The target is a phage tail E family protein from Rhodospirillaceae.

Target sequence: MTNTNTVTVKFKVPLPYGDALLEELTLRKPKAGDLRGLKMSGLIELDVDTILKIVPRIASPHVVEAQLWELEADDLARLSNGVVGFFQ

Starting antibody Fv, numbered sequentially along each chain: VH: QVQLQQSGAEVKKPGESLKISCKGSGYTETYPGYGWVRQMPGKGLEWMGIIYPRISFIRYSPSFQGQVTISADKSISTAYMQWSSLKASDTAMYYCARRSRIIKFPSSSYSSDYKDIWGQGTMVTVSS VL: DIQMTQSPSTLSASVGDRVTITCRASQSLYRRLAWYQQKPGKAPKLLIYQGNILQSGVPSRFSGSESGTEFTLTISSLQPDDFATYYCQQRFIWGRTFGQGTKLEIK

All structures and outcomes here are computed predictions, and none has been tested experimentally.

## Candidate 1

Q: What happens with heavy-chain F105L and light-chain Y30V/R96K together?

A: Predicted binding is about unchanged, so the starting design remains the running best. Heavy-chain Leu105 keeps target Pro61 but loses Glu24 and Ser60. Light-chain Val30 touches target His62 without tyrosine's hydrogen bond, and Lys96 lets go of target Asp19. The lost contacts appear dispensable together.

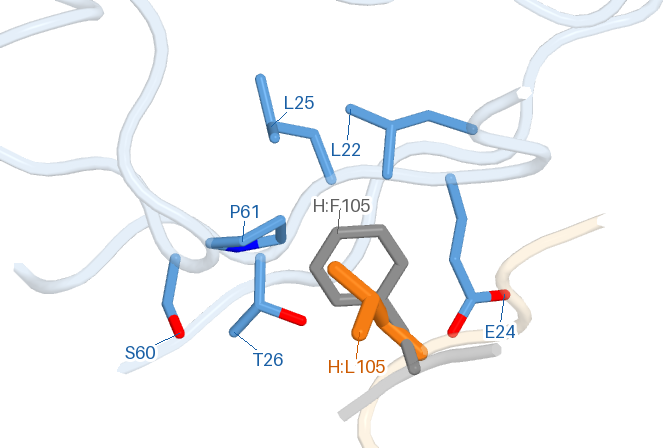
Heavy-chain F105L near target Glu24, Ser60 and Pro61, with the old side chain gray, the new one orange and target residues blue. Dashes in these pictures mark polar contacts in a single prediction; some don't hold up in repeat predictions, and the text doesn't count them.

## Candidate 2

Q: How does light-chain F92V fare in CDR-L3?

A: It is predicted to be severely damaging and is dropped. Phe92 packs against target Tyr17, Val64 and Gln67, while its backbone hydrogen-bonds to Gly18 and Gln67. Valine yields no reliable pose, perhaps because its short, branched side chain cannot span this surface.

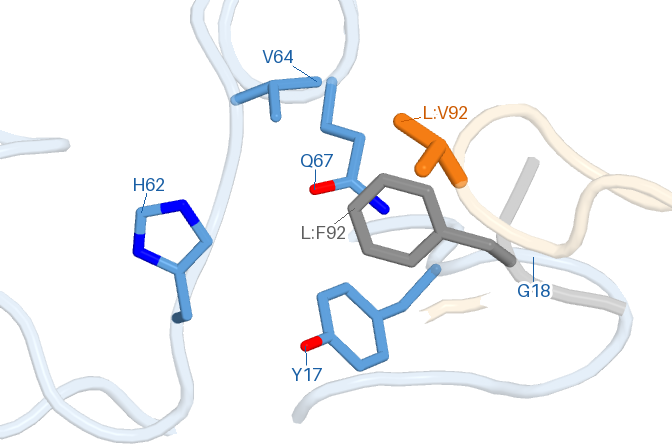
Light-chain F92V beside target Tyr17, Val64 and Gln67.

## Candidate 3

Q: What does heavy-chain Y52F do in CDR-H2?

A: The modelled interface improves, giving a new running best. Tyr52 rests against target Leu21, whereas phenylalanine also reaches Ala20. Removing the hydroxyl probably lets the ring settle more comfortably on these nonpolar side chains.

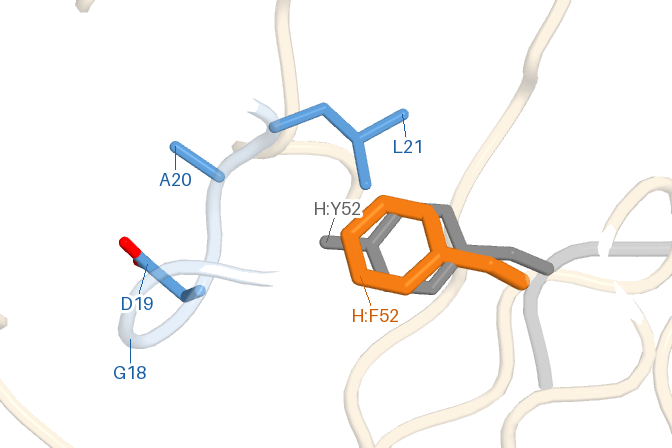
Heavy-chain Y52F beside target Ala20 and Leu21.

## Candidate 4

Q: What follows from light-chain R32N in CDR-L1?

A: It is predicted to be tolerated, leaving the running best in place. The salt bridge to target Asp19 disappears, but asparagine keeps the packing against target Tyr17 and adds a hydrogen bond to it. One polar interaction may offset the other.

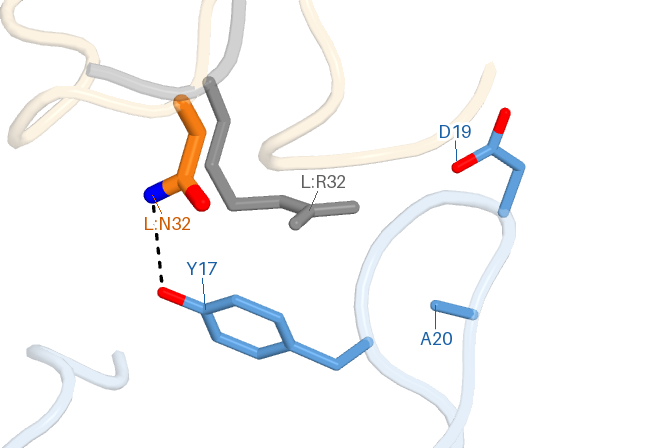
Light-chain R32N near target Tyr17 and Asp19.

## Candidate 5

Q: And light-chain R32K at the same position?

A: Predicted binding is essentially unchanged, and lysine is not kept. It touches target Tyr17 but, despite its charge, does not bridge to Asp19. Meanwhile, light-chain Trp94 replaces Phe92 in hydrogen-bonding to the backbone of target Gly18. This salt bridge again looks optional.

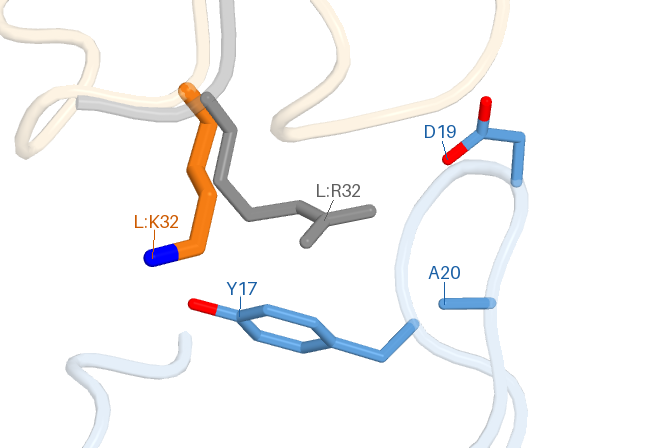
Light-chain R32K near target Tyr17 and Asp19.

## Candidate 6

Q: How does heavy-chain Y31K/F57L/K104L compare with the running best?

A: Computed binding goes down sharply, and the set is discarded. Lys31 loses tyrosine's packing on target Pro14 and Leu21. The pose shifts: Leu57 meets those residues instead of Pro16 and Glu70, and position 104 moves from target Glu23 to Ser60.

Heavy-chain Arg101 gains a salt bridge to target Glu23 but loses its backbone hydrogen bond to Leu21, and heavy-chain Ile55 leaves target Val13 and Pro16. Removing the aromatic rings may have unseated the antibody, though no single substitution can be blamed.

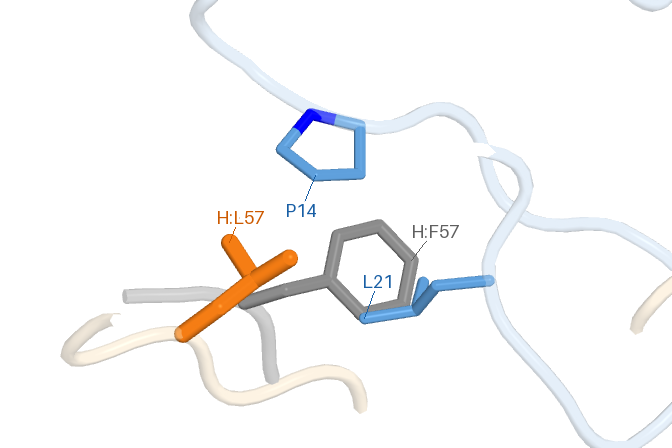
Heavy-chain F57L near target Pro14 and Leu21, with the old binder laid onto the new pose.

## Candidate 7

Q: What comes of heavy-chain I103L in CDR-H3?

A: It is expected to help and joins the running best. Leucine retains the packing against target Tyr17 and Leu22 and the backbone hydrogen bond to Leu21, while losing Ala20. The contacts do not explain the gain, though branching farther from the backbone may fit better.

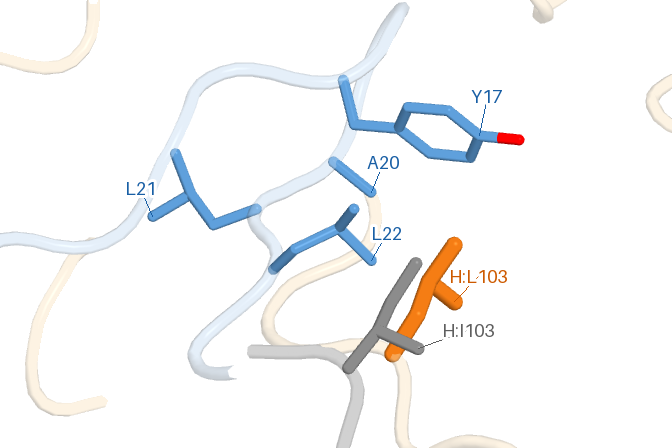
Heavy-chain I103L among target Tyr17, Ala20, Leu21 and Leu22.

## Candidate 8

Q: What about heavy-chain Y110W with light-chain R91N/R96L?

A: Predicted binding is improved, and all three are carried forward. Light-chain Asn91 still touches target Asp19 but gives up the salt bridge. Leu96 packs against target Gly18 and Asp19, where arginine had no stable contact in the running best. Heavy-chain position 110 has no lasting target contact either way. Closer packing may outweigh the lost charge pair, but the contributions cannot be separated.

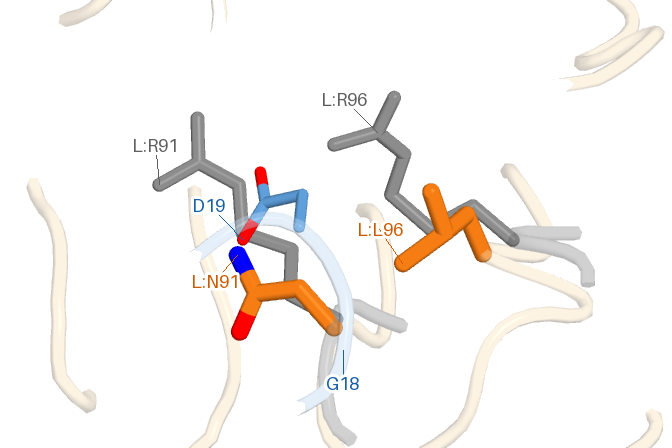
Light-chain R91N/R96L beside target Gly18 and Asp19.

## Candidate 9

Q: How does heavy-chain G33I affect the design?

A: The modelled interface deteriorates, so glycine stays in CDR-H1. Isoleucine adds packing against target Ala20 and Leu21, where glycine had no stable contact, and other heavy-chain residues gain contacts too. These additions do not explain the decline. The bulk may strain the loop or crowd its neighbors.

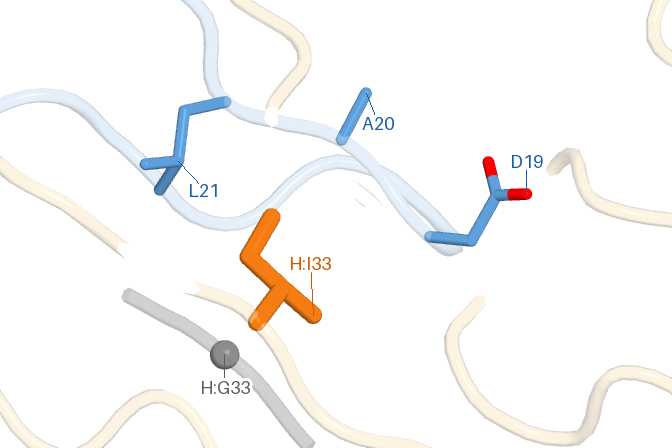
Heavy-chain G33I beside target Ala20 and Leu21.

## Candidate 10

Q: What is the effect of light-chain I93L in CDR-L3?

A: Predicted binding is about the same, and isoleucine stays. It only grazes target Gly18 and Gln67, whereas leucine packs against Gln67. That firmer contact apparently adds little.

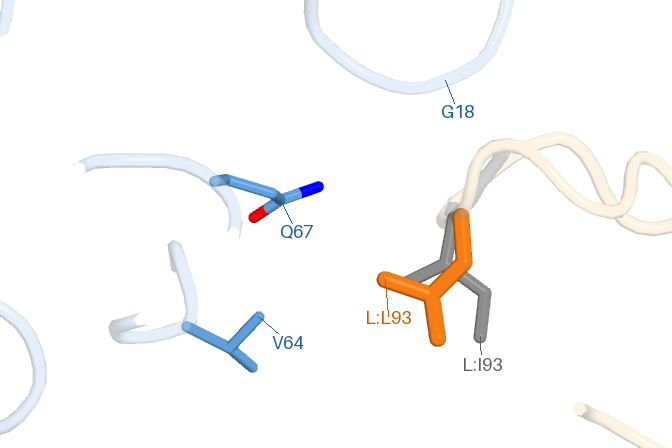
Light-chain I93L near target Gly18 and Gln67.

## Candidate 11

Q: Where does heavy-chain Y31D/F57Y with light-chain W94Y lead?

A: The combination is expected to hurt badly and is set aside. Heavy-chain Asp31 loses target Pro14 and Leu21, while Tyr57 keeps Pro16 and Glu70. Light-chain Tyr94 loses a faint touch on target Gly18. Heavy-chain Arg54 gains a salt bridge to target Glu23, but Arg101 again loses its backbone bond to Leu21.

As in candidate 6, a charged residue replaces heavy-chain Tyr31. That makes this ring a likely anchor, although position 57 also changes both times.

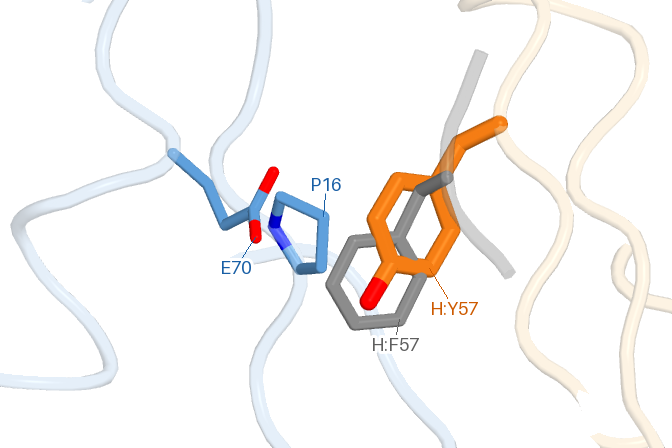
Heavy-chain F57Y beside target Pro16 and Glu70.

## Candidate 12

Q: What happens when heavy-chain F105L accompanies light-chain R32N/G95P?

A: Computed binding goes up, and all three enter the running best. Heavy-chain Leu105 keeps target Pro61 and loses Ser60. Light-chain Asn32 again trades the salt bridge to target Asp19 for a hydrogen bond to Tyr17.

Light-chain Pro95 has no stable target contact, but its neighbors adjust. Ile93 reaches target Val64, and Trp94 packs on Pro16 and takes over the Gly18 hydrogen bond from Phe92. Proline may stiffen CDR-L3 in a useful shape, though it is never tested alone.

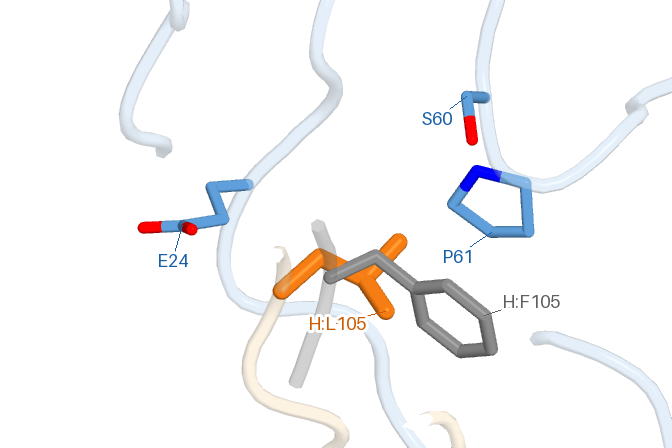
Heavy-chain F105L near target Ser60 and Pro61.

## Candidate 13

Q: How does light-chain W94Y fare by itself?

A: It is predicted to be tolerated, and tryptophan stays. Tyrosine preserves the packing and hydrogen bond at target Gly18 but loses Pro16 and Gln67. The larger ring's extra reach seems unnecessary here.

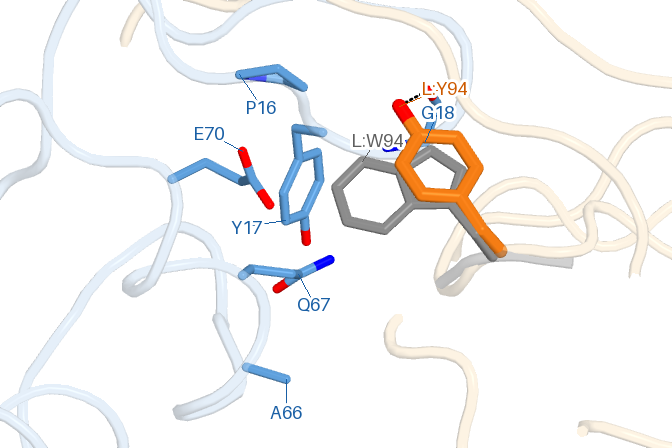
Light-chain W94Y near target Pro16, Gly18 and Gln67.

## Candidate 14

Q: What results from heavy-chain I50N/R101E/L105F?

A: Predicted binding is reduced, so none is kept. Asn50 only brushes target Asp19, where isoleucine packed. Glu101 loses the backbone hydrogen bond to target Leu21, and Phe105 exchanges Pro61 for a faint contact with Glu24. The salt bridge from heavy-chain Arg59 to target Glu70 also disappears. A negative charge may suit this acidic surface poorly, but the cause is not isolated.

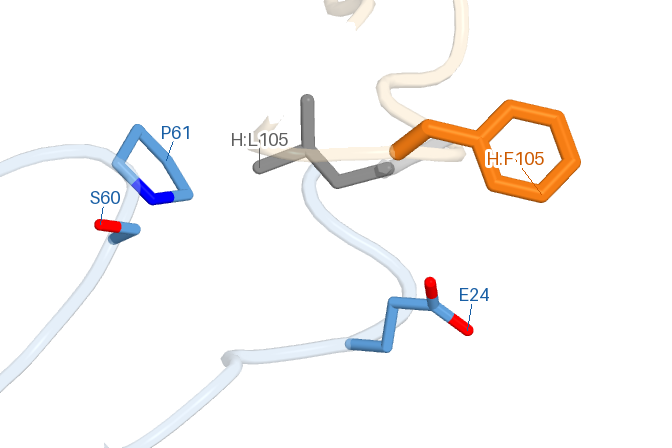
Heavy-chain L105F near target Glu24, Ser60 and Pro61.

## Candidate 15

Q: What does heavy-chain R99H do in CDR-H3?

A: Computed binding holds roughly level, and arginine remains. Histidine packs against target Asp19 without the salt bridge, and some packing elsewhere on Leu21, Pro61 and Val64 lapses. Asp19 seems not to depend on this charged partner either.

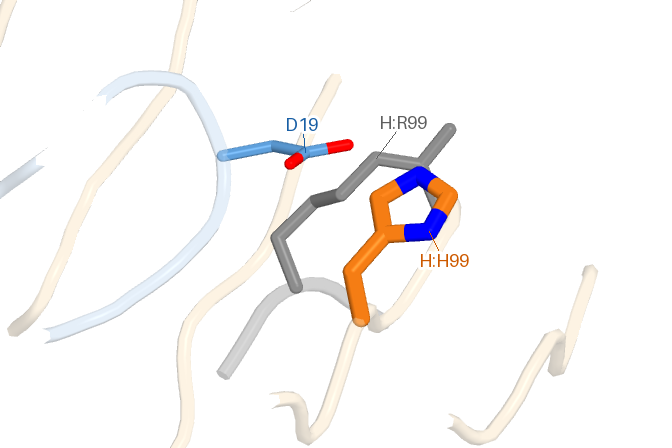
Heavy-chain R99H beside target Asp19.

## Candidate 16

Q: What about light-chain F92L?

A: Predicted binding is about unchanged, so phenylalanine stays. Leucine loses target His62 but keeps Tyr17, Val64 and the hydrogen bond to Gln67, and adds a backbone bond to Gly18. Compared with valine, tried in an earlier background, this suggests that hydrophobic reach matters more than aromaticity.

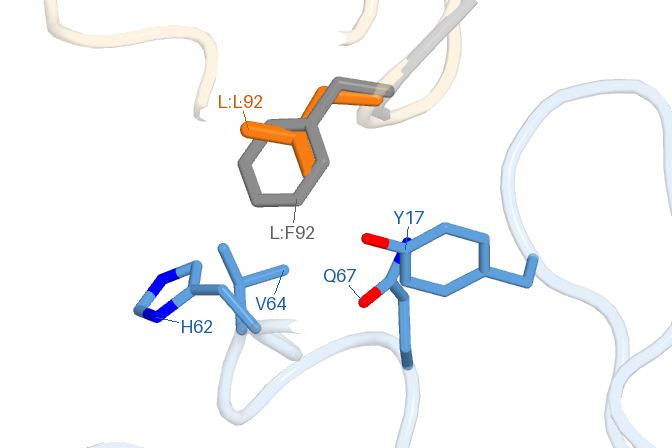
Light-chain F92L among target Tyr17, His62, Val64 and Gln67.

## Candidate 17

Q: How does light-chain I93L fare in the current running best?

A: It is again predicted to be tolerated and is not adopted. Packing moves from target Val64 to Gln67, while heavy-chain Leu105 loses target Pro61. Either isomer appears to serve.

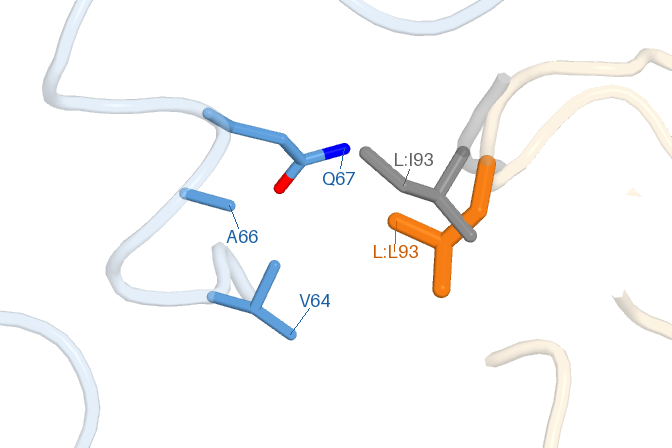
Light-chain I93L near target Val64 and Gln67.

## Candidate 18

Q: What follows from heavy-chain K104R in CDR-H3?

A: Predicted binding is essentially unchanged, and lysine is retained. Arginine forms a salt bridge with target Glu23, which lysine only skims. The cost of shedding water from both charges may cancel the benefit.

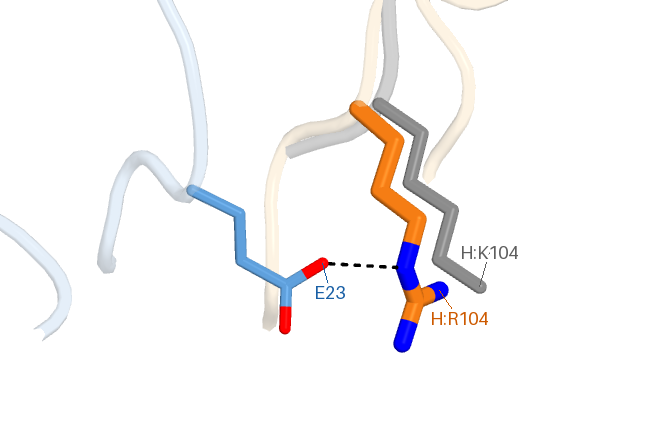
Heavy-chain K104R beside target Glu23.

## The resulting design

The overall best is candidate 12, carrying heavy-chain Y52F/I103L/F105L/Y110W and light-chain R32N/R91N/G95P/R96L. Its predicted binding is far better than the starting design's, and its interface is modelled with confidence.

Final sequence: VH: QVQLQQSGAEVKKPGESLKISCKGSGYTETYPGYGWVRQMPGKGLEWMGIIFPRISFIRYSPSFQGQVTISADKSISTAYMQWSSLKASDTAMYYCARRSRILKLPSSSWSSDYKDIWGQGTMVTVSS VL: DIQMTQSPSTLSASVGDRVTITCRASQSLYRNLAWYQQKPGKAPKLLIYQGNILQSGVPSRFSGSESGTEFTLTISSLQPDDFATYYCQQNFIWPLTFGQGTKLEIK

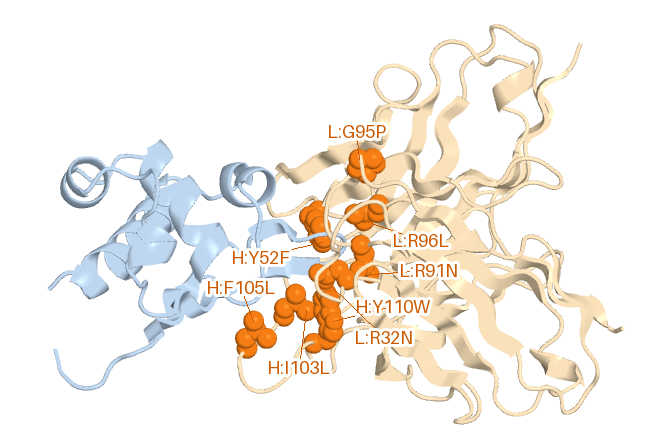
The whole final complex, with the target pale blue, the binder pale orange and side chains that differ from the start as orange spheres.

The predictions favor close, largely nonpolar packing along the target's stretch from Pro14 to Leu22. On the heavy chain, that means Tyr31 over target Pro14 and Leu21, Phe52 over Ala20 and Leu21, Phe57 over Pro16, and Leu103 against Tyr17 and Leu22. Heavy-chain positions 101 and 103 should keep their backbone hydrogen bonds to target Leu21.

On the light chain, they favor phenylalanine or leucine at 92 against target Tyr17 and Val64, and an aromatic hydrogen-bond donor at 94 for Gly18. Asn32, Asn91, Pro95 and Leu96 belong to favorable combinations, without individual credit. Individual salt bridges to target Asp19 appear replaceable, and adding one to Glu23 brings no clear predicted gain.

The predictions argue against valine at light-chain 92 and isoleucine's bulk at heavy-chain 33. Less certainly, since these were tested only in combinations, they also disfavor a charge at heavy-chain 31 or an acidic residue at heavy-chain 101.